# Tuning a nanobody against the toxin YoeB

The target is the bacterial toxin YoeB: MTRKLVWTEQAWSDYLYWQGQDKKTLKRINKLIEAVLRSPFEGIGKPEPLKENLSGFWSRRIDDTHRLIYAVEDQYLTIIACRYHY

The starting binder is a nanobody (VHH): QVQLQESGGGLVQPGGSLRLSCAASGFHFSWFDMYWVRQAPEKGLEWVSTIRPVGGTTYYKDSVKGRFTVSRDNAKNTLYLQMNSLKPEDAAQYYCAKGKGGYRRGLKSLENIDYRGQGTQVTVSS

Predicted starting complex, target first:
């Protein structure tokens, strides 16, 4: 791993929500984060750049309803959100 | 629509203090780098301060370090600038500004700003 993992308060709150509500979804999120850290722009979850007023952020599918939103910097990968659709 | 509404400007004596506020709406405030910029009469727009959404990391123009403090309250979608030890050269229209997504380089410049508010006037009388 070359980037450090950073969590926003929203992302951590979303993560804790899943830990308390749905362990399968939590496992999916963990796999997505591992994949993002390894290869930020390709891999599982149909990685897509967000557009318009969210341009610069990336999205991967957790399921039909929920997305993992993240930002990629030279030294950091920031998890922005992991609940709801954006 | 992105909306940024600054307040808290006014007239102050040299050495005085002001606290600016910026109410934000129409975007996910907690996702974005936020900026304070200013413009004095007959001068260009000047970067003042930046605060990142995570970790409380802040950046300041050299001439305001130690005197100004930027902060944010993500629960209230509000950006603040505490200005202490004000000098005549600090007099300007102060603007709250939103950065572009993706946390691009340019945290100490105007390059990554995509929206700004109407501004609030700070006047320092000699």
């Amino acid at each position: 791993m070359t980037r450090k993992l950073v969590w926003t308060e929203q992302a951590w709150s979303d993560y804790l929500y899943w830990q308390g509500q749905d362990k399968k979804t939590l496992k999916r999120i963990n796999k997505l984060i591992e994949a993002v850290l390894r290869s930020p722009f390709e891999g599982i979850g149909k990685p897509e750049p967000l557009k318009e007023n969210l341009s610069g952020f990336w999205s991967r599918r957790i399921d039909d309803t929920h997305r993992l939103i993240y930002a990629v910097e030279d030294q950091y990968l920031t998890i922005i959100a992991c609940r709801y659709h954006y | 629509q992105v909306q940024l509404q600054e307040s808290g400007g006014g007239l102050v004596q040299p050495g005085g203090s002001l606290r600016l506020s910026c109410a934000a709406s129409g975007f996910h405030f907690s996702w974005f780098d936020m900026y304070w910029v200013r413009q004095a009469p007959e001068k260009g727009l000047e970067w003042v301060s930046t605060i990142r959404p995570v970790g409380g990391t802040t950046y300041y123009k050299d001439s305001v370090k130690g005197r100004f403090t930027v902060s944010r309250d993500n629960a209230k979608n509000t950006l603040y600038l505490q200005m202490n030890s004000l000098k005549p050269e600090d007099a300007a229209q102060y603007y709250c500004a939103k950065g572009k997504g993706g946390y691009r380089r340019g945290l100490k410049s105007l390059e990554n700003i995509d929206y700004r508010g109407q501004g609030t006037q700070v006047t320092v009388s000699s």

The site on YoeB combines strand residues, including Val6, Ile69, Ala71, Thr78 and Ile80, with loop residues such as Thr8, Leu54, Ser55, Phe57, Glu73 and Tyr86, and with Gln10 from a helix. Numbering is sequential along each chain and follows no antibody scheme.

In the starting binder's CDR1 loop, His28 rests on target Tyr86 and Phe32 on target Phe57, while Trp31 lies against a largely hydrophobic patch. In CDR2, Arg52 pairs with target Glu73, and Val54 meets target Val6 and Thr8. CDR3 reaches the site through Gly101 and Tyr103.

All structures and outcomes here come from computational prediction, and none is measured. Each trial mutates the best design so far, called the working design, and is compared with it.

## Trial 1: V54F

All told, the V54F variant is predicted to bind the target more weakly. In CDR2, Val54 lies against target Val6 and Thr8, whereas phenylalanine reaches target Thr8, Thr78 and Ile80. Binder Tyr103 meanwhile loses its contacts with target Phe57, Ala71 and Thr78. The two rings may compete for the same surface, a cost that new hydrogen bonds to target Asn53 apparently do not repay. Val54 stays.

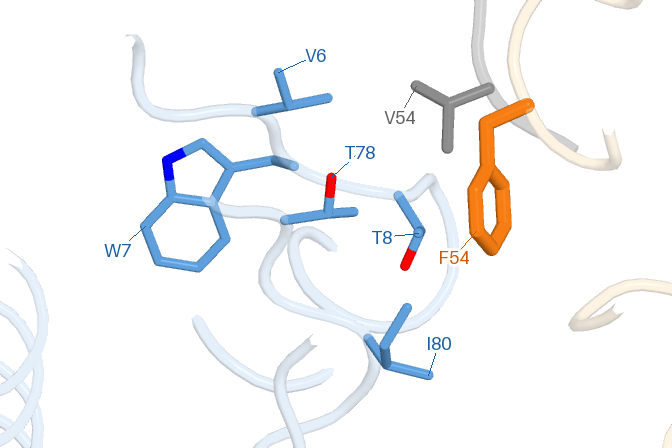
V54F beside target Val6, Thr8, Thr78 and Ile80, with the old side chain in gray, the new one in orange and target residues in blue. Throughout, dashed lines are the polar contacts of just the one model drawn; some don't hold up in repeat predictions, and the text doesn't count them.

## Trial 2: G55L+K108E

The G55L+K108E variant is built from the working design and is modelled as about equally strong. Neither position 55 in CDR2 nor position 108 in CDR3 holds a steady target contact before or after, which may be why added bulk and a charge reversal are tolerated together. Small contact shifts elsewhere bring no net benefit, and neither mutation is kept.

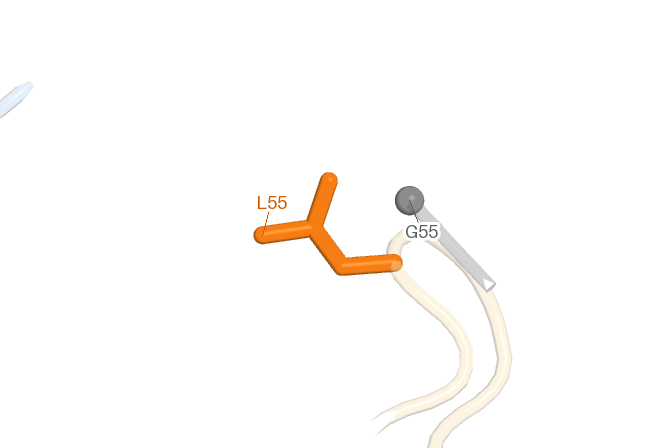
G55L, with no target residue near enough to be drawn.

## Trial 3: R52N

Following R52N, predicted affinity falls sharply relative to the working design. Arg52 in CDR2 forms a salt bridge with target Glu73. Asparagine is shorter and neutral, and the variant cannot be placed on the target with confidence. Losing the charge pair is the likely cause, and Arg52 stays.

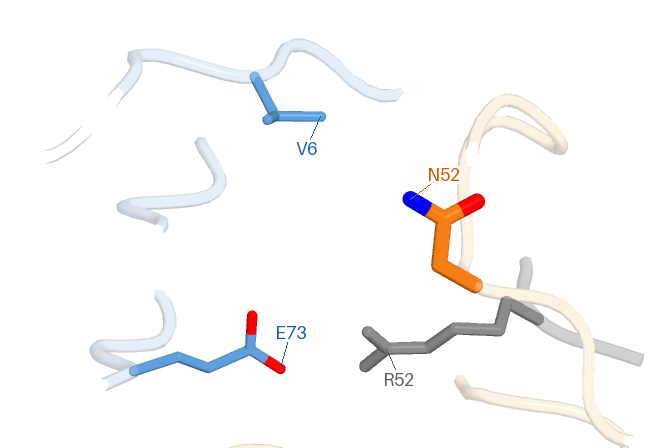
R52N with target Val6 and Glu73.

## Trial 4: R52T

Against the working design, R52T is predicted to lose heavily on binding. Threonine also lacks the reach and charge to pair with target Glu73, and again no reliable binding arrangement emerges. Two small polar replacements now suggest that hydrogen bonding ability alone cannot stand in for this arginine. The mutation is dropped.

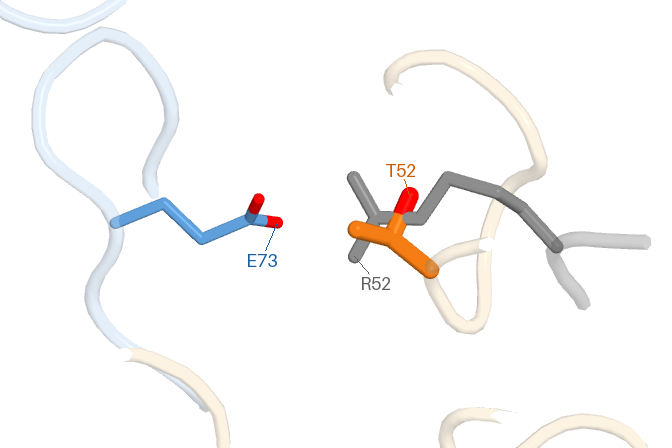
R52T with target Glu73.

## Trial 5: Y103Q+R104G

Bearing Y103Q+R104G, the binder is expected to bind the target more strongly. In CDR3, Tyr103 lies across target Phe57, Ala71, Glu73, Thr78 and Ile80. Glutamine trades that packing for a hydrogen bond to the backbone of target Gly56. Binder Arg104 has no steady partner, and the glycine replacing it just grazes target Glu73.

The new hydrogen bond may suit the target loop, and glycine may let CDR3 settle more easily, but this trial cannot separate the two. Both mutations enter the working design.

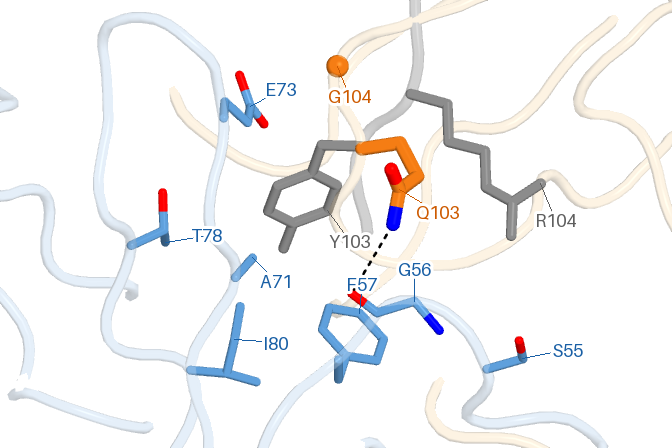
Y103Q+R104G among target Gly56, Phe57, Ala71, Glu73, Thr78 and Ile80.

## Trial 6: H28Y

Overall, the H28Y variant binds more strongly in the prediction. His28 in CDR1 touches target Tyr86, and tyrosine keeps that contact while also reaching target Leu54. The larger ring probably covers more of this hydrophobic surface. H28Y is carried forward.

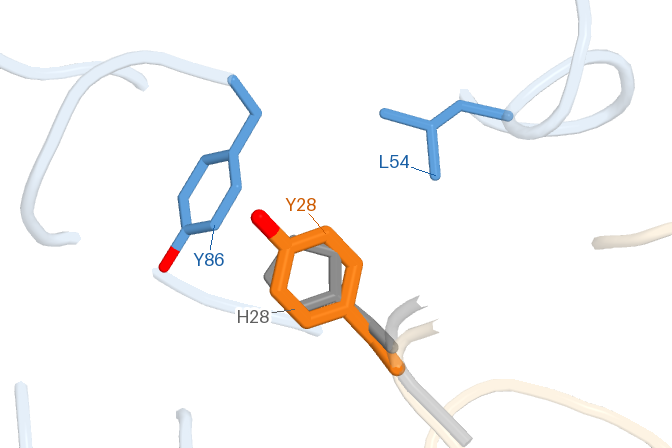
H28Y with target Leu54 and Tyr86.

## Trial 7: G104P

Made from the working design, the G104P variant is the weaker predicted binder. Proline presses against target Glu73, which glycine only brushes, so closer contact is no guarantee of improvement. Proline also restricts the backbone and may deny CDR3 a shape that glycine allows. Gly104 stays.

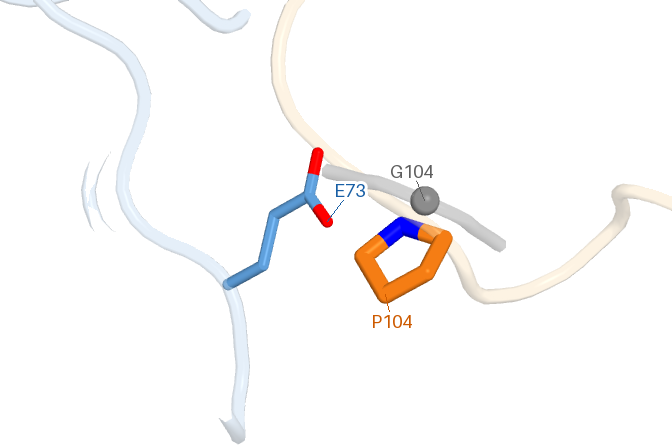
G104P with target Glu73.

## Trial 8: V54Q+G104R

With V54Q+G104R, computed affinity decreases from that of the working design. In CDR2, Gln54 gives up valine's contact with target Thr8 and only skims target Glu9. In CDR3, Arg104 makes just glancing contact with target Glu73 despite their opposite charges, and binder Arg52 loses its salt bridge to that residue.

This loss may outweigh new contacts with target Asn53 and Gln10, though it cannot be assigned to either mutation alone. Both are dropped.

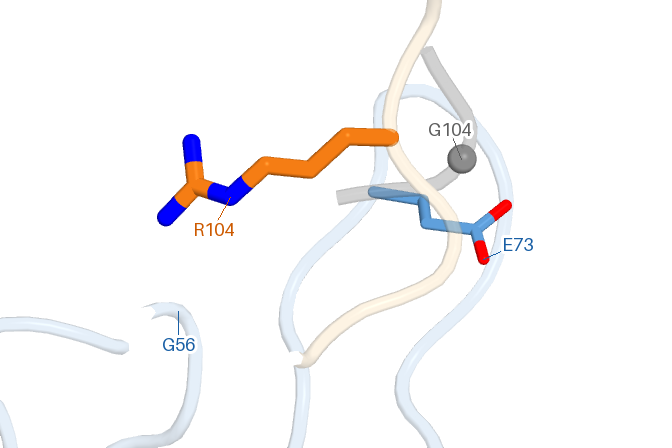
G104R with target Gly56 and Glu73.

## Trial 9: P53F

Compared with the working design, P53F wins on predicted binding. Pro53 in CDR2 has no lasting target contact, but phenylalanine settles onto target Thr8, Thr78 and Ile80. Binder Phe32 also gains target Leu54, and binder Lys98 forms a hydrogen bond to the backbone of target Asn53, while binder Val54 lets go of target Thr8.

Phenylalanine at position 54 reaches the same patch in trial 1, with the opposite result. Position 53 may offer a better angle, or replacing binder Tyr103 may have freed the surface. P53F joins the working design.

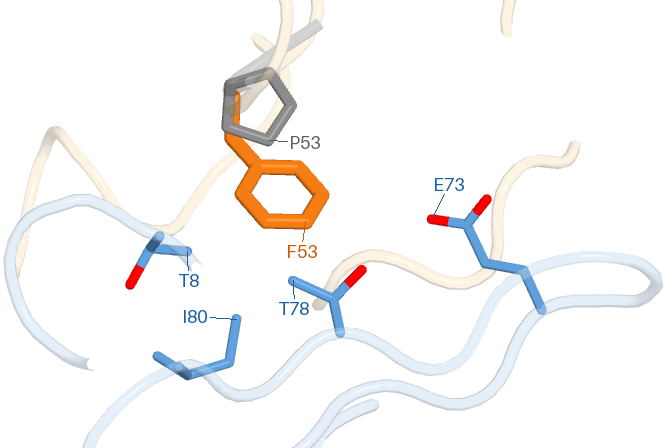
P53F with target Thr8, Glu73, Thr78 and Ile80.

## Trial 10: W31V+K98F

All told, the W31V+K98F variant is predicted to bind far more weakly. Trp31 in CDR1 hydrogen bonds to target Gln10 and nestles against target Leu54, Phe57, Ile69, Ile80 and Tyr86. Valine offers much less surface, and a phenylalanine side chain at CDR3 position 98 cannot repeat lysine's hydrogen bond to target Asn53. The variant yields no dependable complex, and either change could contribute. Neither is kept.

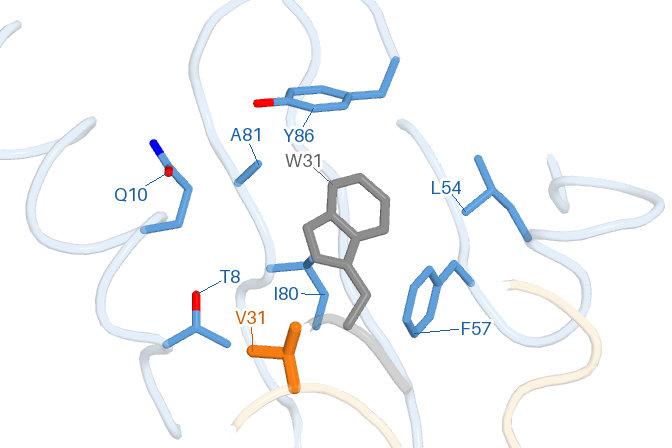
W31V among target Gln10, Leu54, Phe57, Ile80 and Tyr86.

## Trial 11: Y28D+G101Q

The Y28D+G101Q variant, derived from the working design, is modelled as a much weaker binder. Aspartate puts a charge where the CDR1 ring meets target Leu54 and Tyr86. Glutamine adds bulk where CDR3 Gly101 makes a backbone-to-backbone hydrogen bond with target Ser55. Both are plausible liabilities, but the binder's placement is too uncertain to show new contacts. The pair is discarded.

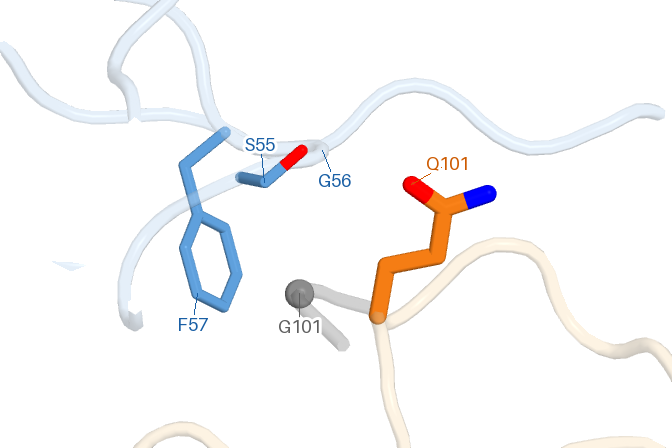
G101Q with target Ser55, Gly56 and Phe57.

## Trial 12: W31Y+G104D

Predicted affinity after W31Y+G104D drops far below that of the working design. In CDR1, Tyr31 still meets target Leu54, Phe57 and Ile80, but loses target Ile69, Tyr86 and the hydrogen bond to Gln10. Binder Tyr28 also slips off target Leu54.

In CDR3, Asp104 hydrogen bonds to the backbone of target Asp74, yet brings its negative charge close to both that residue and target Glu73. Reduced packing and repulsion may each contribute. Neither mutation is kept.

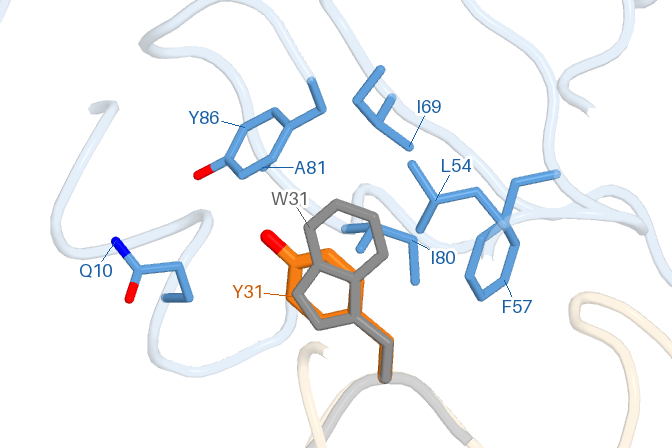
W31Y among target Gln10, Leu54, Phe57, Ile69, Ile80 and Tyr86.

## Trial 13: W31L

Against the working design, W31L is expected to lose on binding by a wide margin. Of tryptophan's target partners, leucine retains only Phe57 and Ile80, and binder Phe53, Val54 and Lys98 lose contacts too. This trial isolates position 31 and suggests that hydrophobicity alone is insufficient there. The broad indole ring, with its hydrogen bond donor, probably anchors the surrounding interface. Trp31 stays.

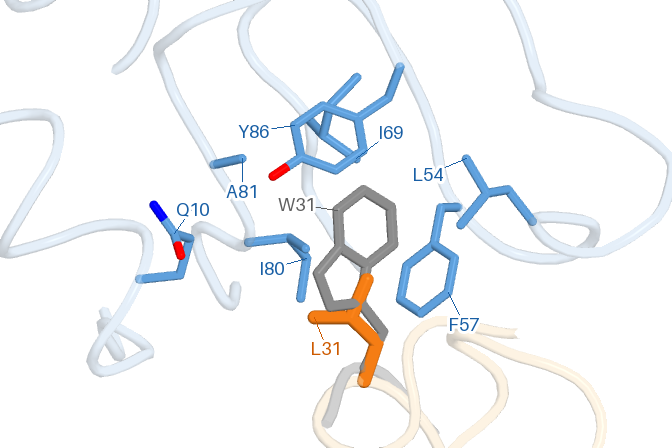
W31L among target Gln10, Leu54, Phe57, Ile69, Ile80 and Tyr86.

## Trial 14: Q103Y

Carrying Q103Y, the binder is predicted to bind less strongly. In the current working design, Gln103 in CDR3 only brushes target Gly56, Val72 and Glu73. The restored tyrosine rests on target Gly56 without recovering its original broad footprint, part of which binder Phe53 now occupies. The ring may be hard to accommodate, although the contacts give no clear cause. Gln103 stays.

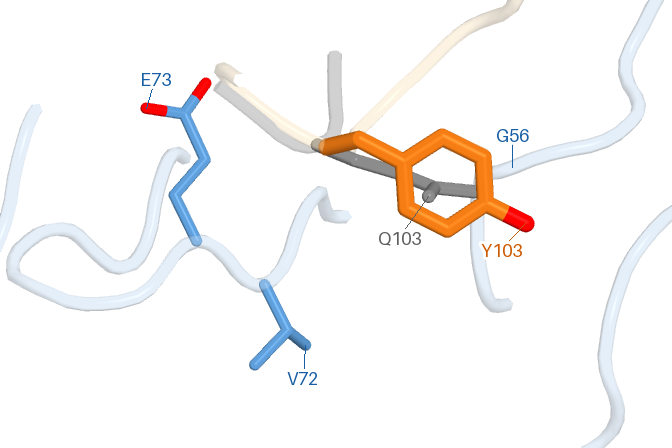
Q103Y with target Gly56, Val72 and Glu73.

## Trial 15: Y28F

On balance, the Y28F variant shows about the same computed binding. Phenylalanine lies against target Leu54 and Tyr86 just as tyrosine does, suggesting that the ring does the work at this CDR1 position and the hydroxyl adds little. The working design keeps Tyr28.

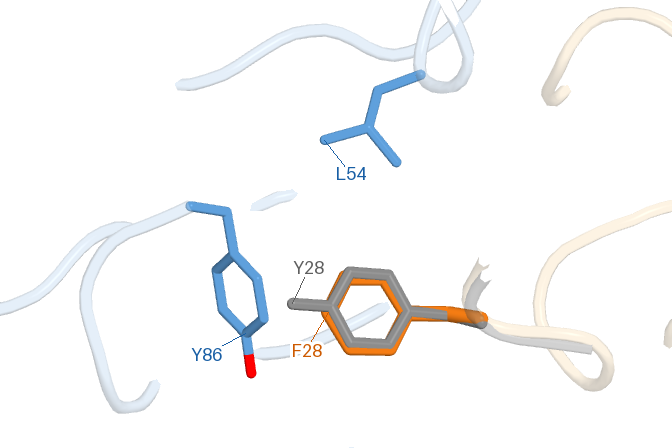
Y28F with target Leu54 and Tyr86.

## Trial 16: W31Y+K98N

The W31Y+K98N variant is built from the working design and is by far the weaker predicted binder. Tyrosine shrinks the CDR1 ring, and asparagine shortens the CDR3 side chain that reaches target Asn53. No trustworthy complex results. The outcome fits the other replacements of binder Trp31, though K98N may share the responsibility. Both mutations are dropped.

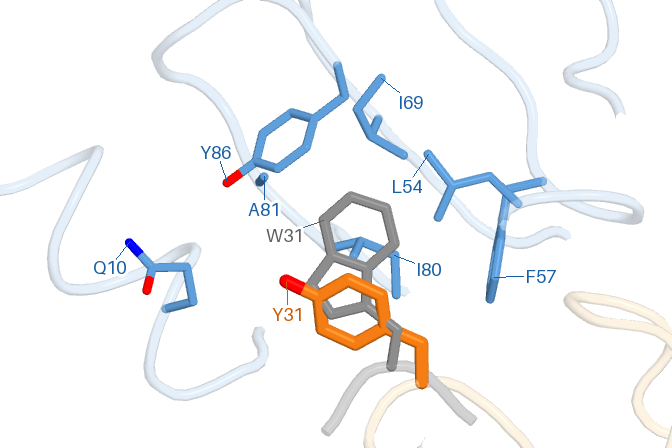
W31Y with target Gln10, Leu54, Phe57, Ile69, Ile80 and Tyr86.

## Trial 17: G101V

Following G101V, modelled affinity decreases relative to the working design. Valine touches target Ser55, Gly56 and Phe57, but this CDR3 position loses its backbone hydrogen bond to target Ser55. Binder Phe32 also parts from target Leu54, and binder Lys98 from target Asn53. A branched side chain may keep the two backbones from fitting closely. Gly101 stays.

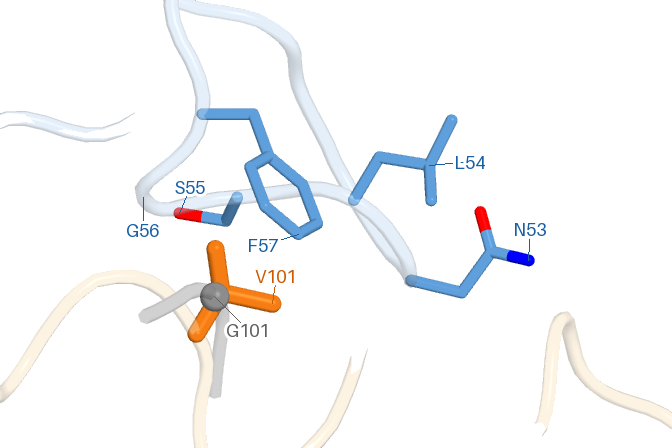
G101V beside the target stretch from Asn53 to Phe57.

## Trial 18: F32W

Against the working design, F32W roughly ties on predicted binding. Either CDR1 ring contacts target Leu54 and Phe57. Binder Val54 regains target Thr8, while the hydrogen bonds from binder Lys98 and Gly101 disappear. Their loss carries no evident net cost here, so those bonds alone may not explain the G101V result. Phe32 stays.

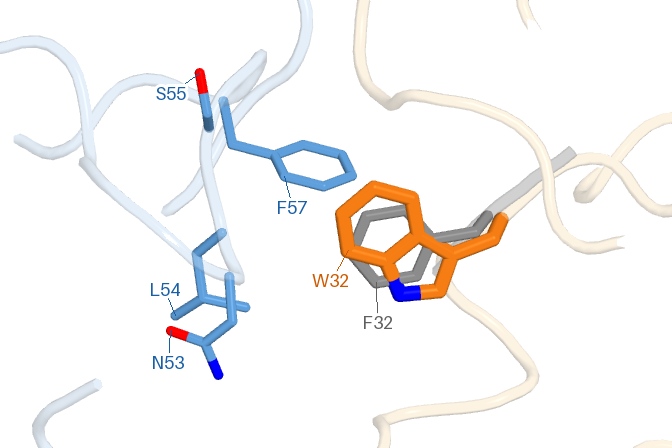
F32W with target Asn53, Leu54, Ser55 and Phe57.

## The resulting design

The best design carries H28Y+P53F+Y103Q+R104G. It is predicted to bind far more strongly than the starting nanobody, and its interface is modelled with confidence.

Its sequence is: QVQLQESGGGLVQPGGSLRLSCAASGFYFSWFDMYWVRQAPEKGLEWVSTIRFVGGTTYYKDSVKGRFTVSRDNAKNTLYLQMNSLKPEDAAQYYCAKGKGGQGRGLKSLENIDYRGQGTQVTVSS

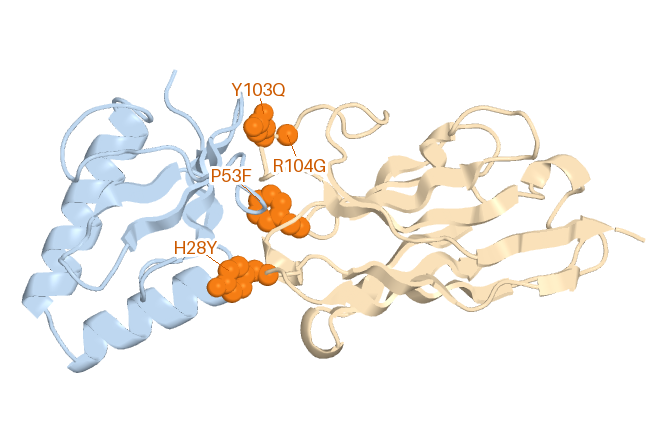
The whole final complex, with YoeB in pale blue, the binder in pale orange and the side chains changed from the start as orange spheres.

## What YoeB wants from a binder

The predictions favor an aromatic CDR1 over the target's hydrophobic patch. Tryptophan at binder position 31 is central, spanning target Leu54, Phe57, Ile69, Ile80 and Tyr86 while hydrogen bonding to Gln10. Beside it, binder position 28 does about equally well with tyrosine or phenylalanine, and position 32 with phenylalanine or tryptophan.

In CDR2, they favor arginine at 52 to pair with target Glu73, phenylalanine at 53 to cover target Thr8, Thr78 and Ile80, and a compact valine at 54 against target Val6. In CDR3, they favor glycine at 101 next to target Ser55, glutamine over tyrosine at 103, and glycine at 104. Binder Lys98 and Tyr115 both contact target Asn53, but no trial isolates their value.

The changes to avoid, by these predictions, are a smaller side chain at binder position 31, a short neutral one at 52, branching at 101 and proline at 104. Extra bulk at 54 and negative charge near target Glu73 and Asp74 also look unfavorable, although the former is tested alone only in the starting design and the latter only alongside another mutation.